# Fitting a helical minibinder to a DUF2867 protein

The starting design is a 79-residue minibinder whose three helices lie against a DUF2867 domain-containing protein from Ideonella. All structures and binding outcomes described here are computed predictions, not measurements.

Target sequence: MKAVAAPLPEAALLRAYAERGALVDCWALTLPHSLDLTDYLLGFAHSWLFRLERRLLGWAGHPTTASDVQALAMGSAQQFALWRVEARVRDQLLMAVQGERIRSWWMVERLPQGGTRLLFGSALLPRAGTSRWRRFGLAGLLVGLHHAYARALLRAAAARLGRAPGA

Starting binder: DDDEDLTPEEKAAKEAAEKLAERILDAADRLAKRVRETGAFDDIAKEYPDDIGFSREEIIYLTALHLVAMIMYPYFDDD

A model of the two together, with the target as the first chain:
Amino acid sequence: MKAVAAPLPEAALLRAYAERGALVDCWALTLPHSLDLTDYLLGFAHSWLFRLERRLLGWAGHPTTASDVQALAMGSAQQFALWRVEARVRDQLLMAVQGERIRSWWMVERLPQGGTRLLFGSALLPRAGTSRWRRFGLAGLLVGLHHAYARALLRAAAARLGRAPGA
Amino acid sequence: DDDEDLTPEEKAAKEAAEKLAERILDAADRLAKRVRETGAFDDIAKEYPDDIGFSREEIIYLTALHLVAMIMYPYFDDD
């Protein structure tokens, strides 16, 4: 179960930010089960790593509950901790982080052969003139650490969702 | 050597990105130390999978770093 870099799908809501010059990442992992967006979001938010993040968010003044997770996953919430819902469609969620310079994005894709491709990505909207330098020096190290963390989040979600009988 | 071809605007942008990165790393280090000192999240950290490739201390640091970056990145400004 490895999270791999993937190109953004043509229908990805995050693509609009890539076209505007944001620094984007997209990670993909495939599970043999049929899963919808609600399933994916529940598994992601209840994964051990995202639960750690939610605890830290609570310390930072942004507590979340299981009811908050349920409401977000079911499509009835417009806010979750630092995130507000920017767009939601049947198979995707796009959220803006407070301050409006970061986006988080989730997508599910049904595979013709069966199974589900899980996608997770982010967009960082640059200050004028700084986006090019985020890949070098200390800033580049931070981008690399973010990529490692994003992959760990997706793997943690997949591990929770992927415990299939006889897999 | 890449710096020798930079315009003044490019040099300022590079310096701002590095300054932001330093502040994020410093804040993340302080938050991660506080989490470890309190033990407040030890129950979740025990659920850590053996095969993820990071130690418990590393994952606490990465999570703290990610949170600090989300809070600080939108508001870092040189004005």
């Amino acid at each position: 179960m490895k999270a791999v870099a993937a190109p953004l799908p043509e229908a990805a809501l995050l693509r609009a930010y890539a076209e505007r010059g944001a620094l984007v990442d997209c990670w993909a992992l495939t599970l043999p089960h049929s899963l919808d967006l609600t399933d994916y979001l529940l598994g992601f938010a209840h994964s051990w790593l995202f639960r750690l993040e939610r605890r830290l968010l609570g310390w930072a003044g942004h507590p979340t509950t299981a009811s908050d997770v349920q409401a977000l996953a079911m499509g009835s919430a417009q806010q979750f901790a630092l995130w507000r819902v920017e767009a939601r469609v049947r198979d995707q969620l796009l959220m803006a982080v407070q301050g409006e310079r970061i986006r988080s994005w989730w997508m599910v894709e049904r595979l013709p052969q069966g199974g589900t491709r899980l996608l997770f990505g982010s967009a960082l909207l640059p200050r004028a003139g700084t986006s090019r330098w985020r890949r070098f020096g200390l800033a580049g190290l931070l981008v690399g650490l973010h990529h490692a963390y994003a992959r760990a989040l997706l793997r943690a979600a997949a591990a929770r969702l992927g415990r299939a009988p006889g897999a | 050597d890449d710096d020798e071809d930079l315009t003044p605007e490019e040099k300022a942008a590079k310096e701002a990105a590095e300054k932001l990165a330093e502040r994020i790393l410093d804040a993340a280090d302080r938050l991660a130390k506080r989490v470890r000192e309190t033990g407040a999240f030890d129950d979740i950290a025990k659920e850590y999978p053996d095969d993820i490739g990071f130690s418990r201390e590393e994952i606490i640091y990465l999570t703290a770093l990610h949170l600090v970056a989300m809070i600080m990145y939108p508001y870092f400004d040189d004005d």

The binder's long first helix runs from target W133 past L138 and L142 to W59. Its short second helix covers target W48 and forms salt bridges with target R51 and R55. The third crosses target L52, L56 and Y149 and ends beside the target loop spanning Q98 to R101. Each candidate carries mutations made in the template, the best binder so far, and is compared with it.

## The first and third helices

The first candidate combines L25→M, T38→I and F41→L. The original side chains rest on target L138 and L142, on target W59, and on target L52, respectively. Set against the template, its predicted binding is far inferior. No reliable pose emerges, and the blame cannot be assigned to any one mutation.

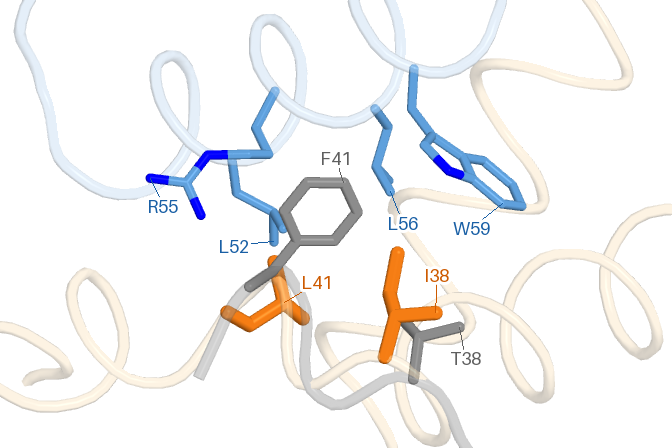
F41→L and T38→I are shown with old side chains in gray, new ones in orange, and target L52, R55, L56 and W59 in blue. Only one of the repeated predictions is pictured each time, with dashes for its possible hydrogen bonds; a bond that most other predictions lack is treated as absent in the text.

A64→L enlarges a third-helix residue that only grazes target L56. Computed binding is essentially unaltered, so the template stays. The leucine settles against target L56 while binder T38 loses contact with target W59, and the two effects may cancel.

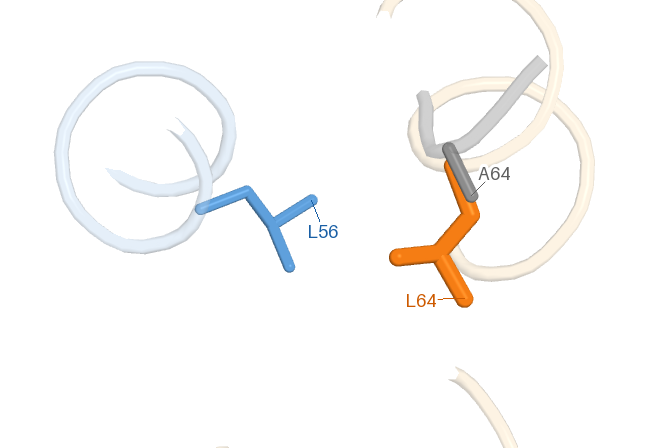
A64→L is shown beside target L56.

The next candidate joins E22→I, D51→L and L65→V. Binder E22 brushes target L138, the backbone of D51 hydrogen-bonds to target R155, and L65 lies against target L142 and L145. With these mutations, affinity will probably stay put, and they are not kept. The binder adopts a different pose, with I22 on target W59, V65 on target Y149 and L51 lacking a steady partner.

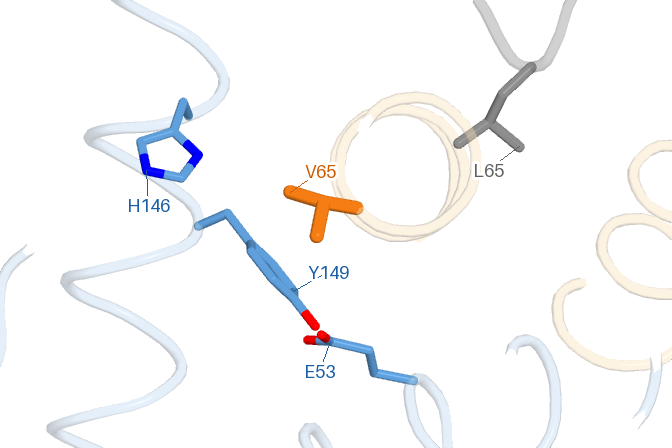
L65→V is shown with target E53, H146 and Y149, the old binder overlaid on the new pose.

L62→R puts a charge where the third helix meets target L145. As modeled, it appears to impair binding. The binder has no dependable placement, plausibly because arginine is costly to bury against a hydrophobic surface.

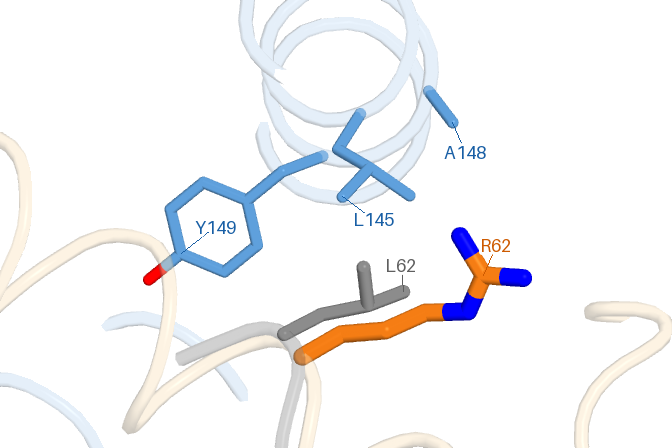
L62→R is shown near target L145, A148 and Y149.

T63→M lengthens a third-helix side chain nestled among target L52, E53, L56 and Y149. Its predicted effect is to reduce binding sharply. No convincing pose remains, which suggests that this enclosed site has room for threonine but little more.

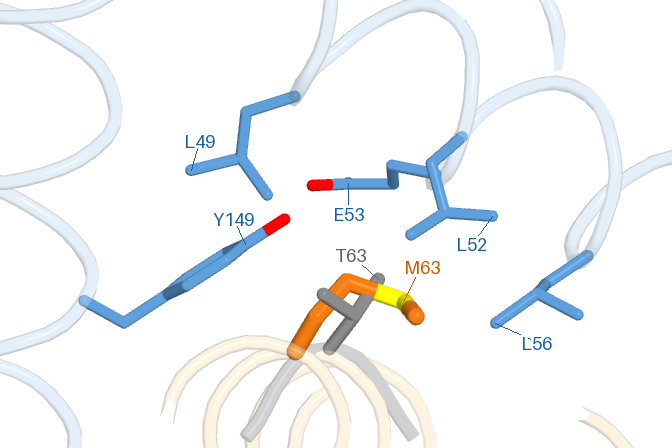
T63→M is shown among target L49, L52, E53, L56 and Y149.

L31→M alters a first-helix residue with no consistent target contact. This variant is predicted to be a stronger binder than the template, and it takes over that role. M31 rests on target L56, probably because its flexible, unbranched chain reaches a surface that leucine cannot.

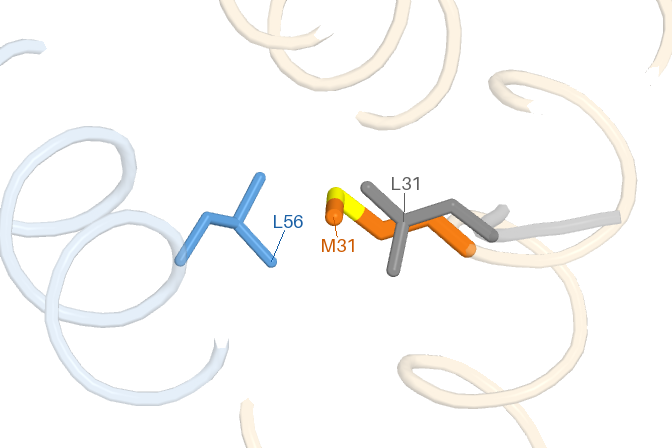
L31→M is shown beside target L56.

V35→A trims a first-helix residue that leans on target W59. Compared with the new template, its modeled binding is inferior. Alanine still touches the tryptophan, but binder E10 no longer nestles against target R132, and binder H66 loses a hydrogen bond to target H146. The bulk of valine may help to seat the helices.

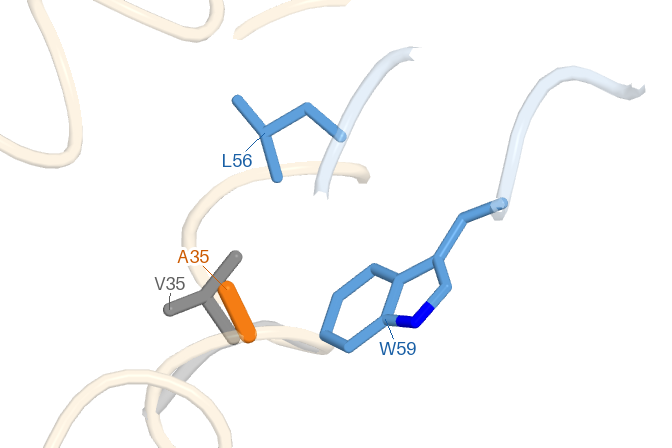
V35→A is shown with target L56 and W59.

K14→V shortens a side chain that lies against target W133, early in the first helix. The computed result is weaker binding. Valine hardly reaches the ring, so the long hydrocarbon stem of lysine seems to supply useful packing.

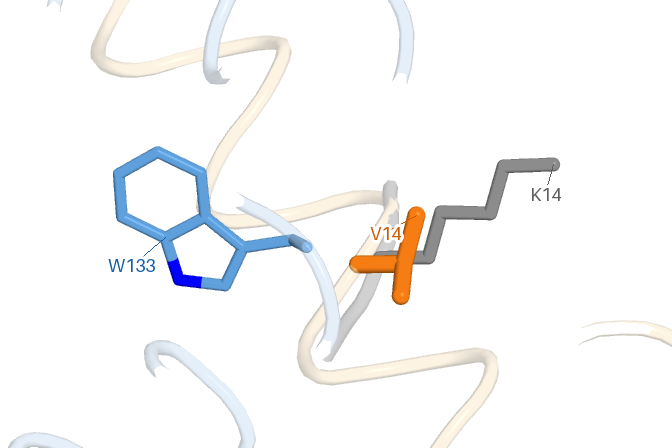
K14→V is shown beside target W133.

I71→V removes a methyl group from a third-helix residue in light contact with target A60 and L82. With this mutation, affinity is expected to decrease. Valine skims only target L82, binder Y75 loses its hold on target G99, and binder E10 loses its packing against target R132. Isoleucine may help position the end of the helix despite its slight direct contact.

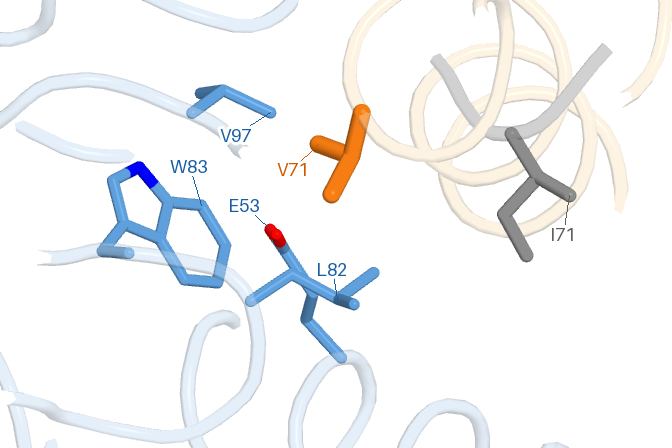
I71→V is shown with target E53, L82, W83 and V97, the old binder overlaid on the new pose.

L62→T replaces the leucine on target L145 with a small polar residue. In the model, this appears to impair binding. Threonine contacts target Y149 instead, and binder Y75 loses its hydrogen bond to the backbone of target G99. Together with the arginine result, this suggests that position 62 prefers a sizable nonpolar group.

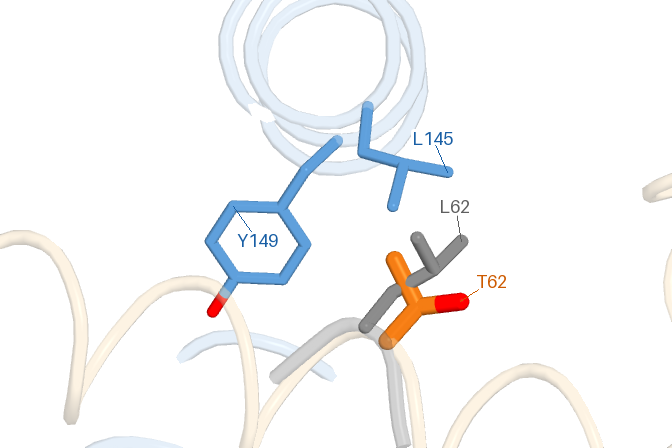
L62→T is shown with target L145 and Y149.

I24→F, L25→W and T63→F introduce aromatic rings together. Binder I24 touches target L142, L25 touches target L138 and L142, and T63 sits amid target L52, E53, L56 and Y149. Their predicted effect on binding is a large reduction. No pose can be trusted. Crowding at position 63 would agree with the methionine result, although the other rings may contribute.

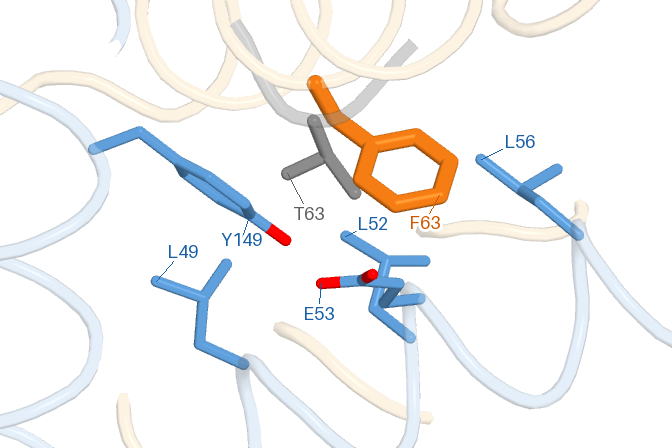
T63→F is shown among target L49, L52, E53, L56 and Y149.

## Along the target helix from W48 to W59

I44→Y changes a second-helix residue lying across target W48, R51, L52 and R55. The variant is predicted to be a stronger binder, and the template now carries both M31 and Y44. Tyrosine keeps those contacts and adds a hydrogen bond to target R55, a likely source of the gain. Elsewhere, the backbone of binder A40 gives up its own bond to that arginine, and binder E10 switches its salt bridge from target R132 to R135.

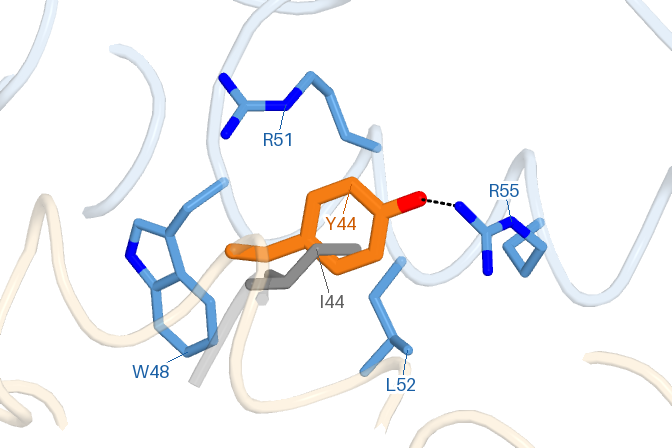
I44→Y is shown with target W48, R51, L52 and R55.

Another candidate combines R34→W, T63→R and D79→W. Binder R34 lies on target W59, T63 occupies its site by target E53 and Y149, and the terminal D79 pairs with target R132. Set against the template, its computed binding is far inferior. In a shifted pose, W34 stays on target W59, W79 meets target L138, and R63 forms a salt bridge with target E53 and a hydrogen bond with target Y149. However, binder V35 leaves target L52 and L56. Accommodating arginine may cost more than its bonds repay, though its effect is not isolated.

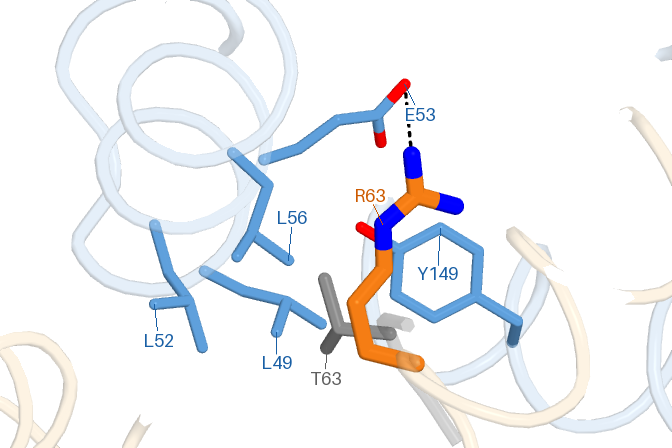
T63→R is shown among target L49, L52, E53, L56 and Y149.

R34→M removes the charge from the first-helix residue on target W59. The calculation gives weaker binding. Methionine keeps that contact, and binder M70 gains one with target L82, but binder H66 parts from target H146 and binder V35 from target L52. The local contacts do not explain the loss.

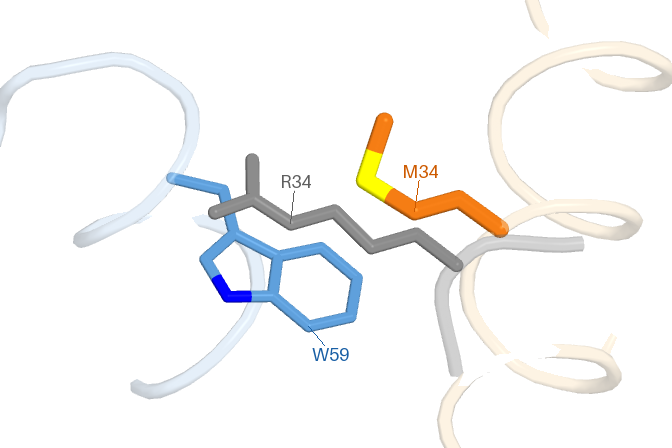
R34→M is shown beside target W59.

## The second helix and the target loop around G99

Y44→I, T63→V and P74→Q come together in the next candidate. Binder Y44 covers target W48 and hydrogen-bonds to target R55, T63 adjoins target E53 and Y149, and P74 ends up against target G99 and R101. With these mutations, affinity is predicted to fall steeply. I44 loses contact with target R55, V63 keeps the neighbors of threonine, and Q74 hydrogen-bonds to the backbone of target Q98 and R101. Valine matches threonine in size but lacks its hydroxyl, which may matter beside polar residues; this candidate alone cannot establish that.

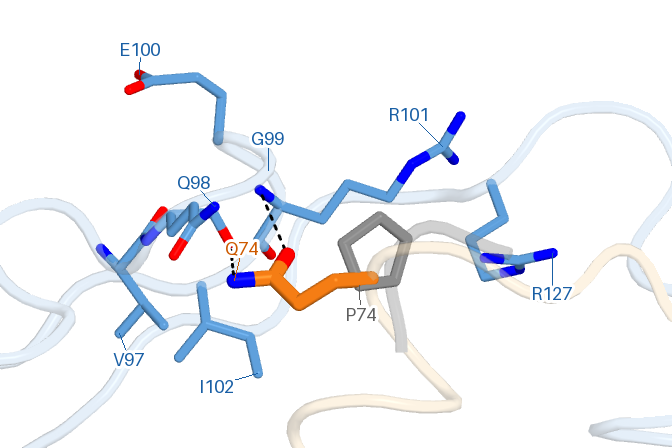
P74→Q is shown with target V97 through I102 and R127.

A related candidate combines Y44→I, A45→F and P74→Q. Binder Y44 and P74 start with the contacts just described, while A45 only brushes target W48. The modeled combination appears to enhance binding, and it becomes the template. Q74 hydrogen-bonds to the backbone of target Q98, E100 and R101, I44 spans target W48, R51, L52 and R55, and F45 just grazes target L52. The pose shifts, moving binder L20 from target L138 to L82 and bringing binder R23 onto target A60. This candidate differs from the preceding one only in having T63 and F45, so either or both could account for the reversal.

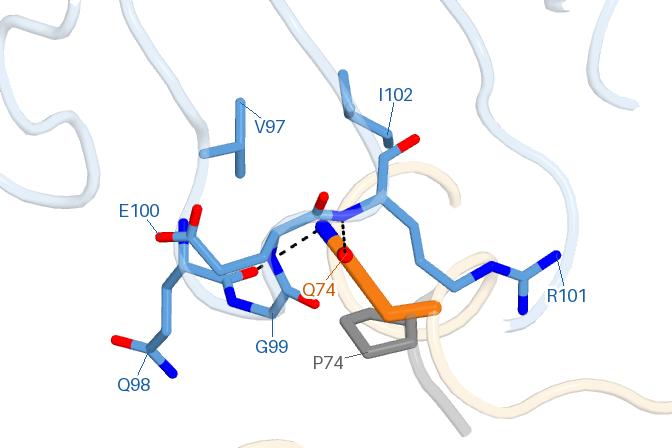
P74→Q is shown with target V97 through I102.

## The interface as a whole

The best design is this last template, which differs from the start by L31→M, A45→F and P74→Q. It is predicted to bind far better than the starting design, and its interface is modeled with confidence.

Final binder: DDDEDLTPEEKAAKEAAEKLAERILDAADRMAKRVRETGAFDDIFKEYPDDIGFSREEIIYLTALHLVAMIMYQYFDDD

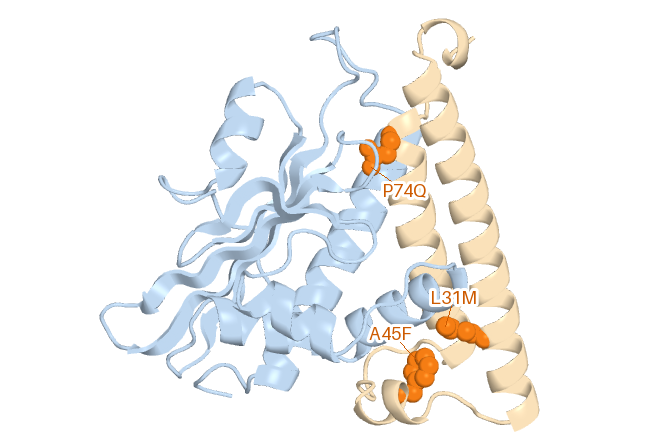
The final complex is shown with the target in pale blue, the binder in pale orange and side chains that differ from the start as orange spheres.

The predictions favor a binder that covers target W48, L52, L56 and W59 with nonpolar side chains, here M31, F41, I44, I59 and L67, while D43 and E47 pair with target R55 and R51. Flexible methionine suits position 31. Tyrosine is preferred at 44 as a single mutation, although the best combination uses isoleucine. Along the third helix, H66 hydrogen-bonds to target H146, and M70 and Y73 pack around target I102. Q74 offers an amide to the target's loop backbone, though it is favored only as part of a combination that includes F45 and T63.

Position 63 is best left as a small, polar threonine, since every candidate that replaces it is predicted to bind far worse. In the templates where they are tried, the predictions also disfavor polar or charged residues at 62, shorter side chains at 14, 35 and 71, and methionine in place of R34.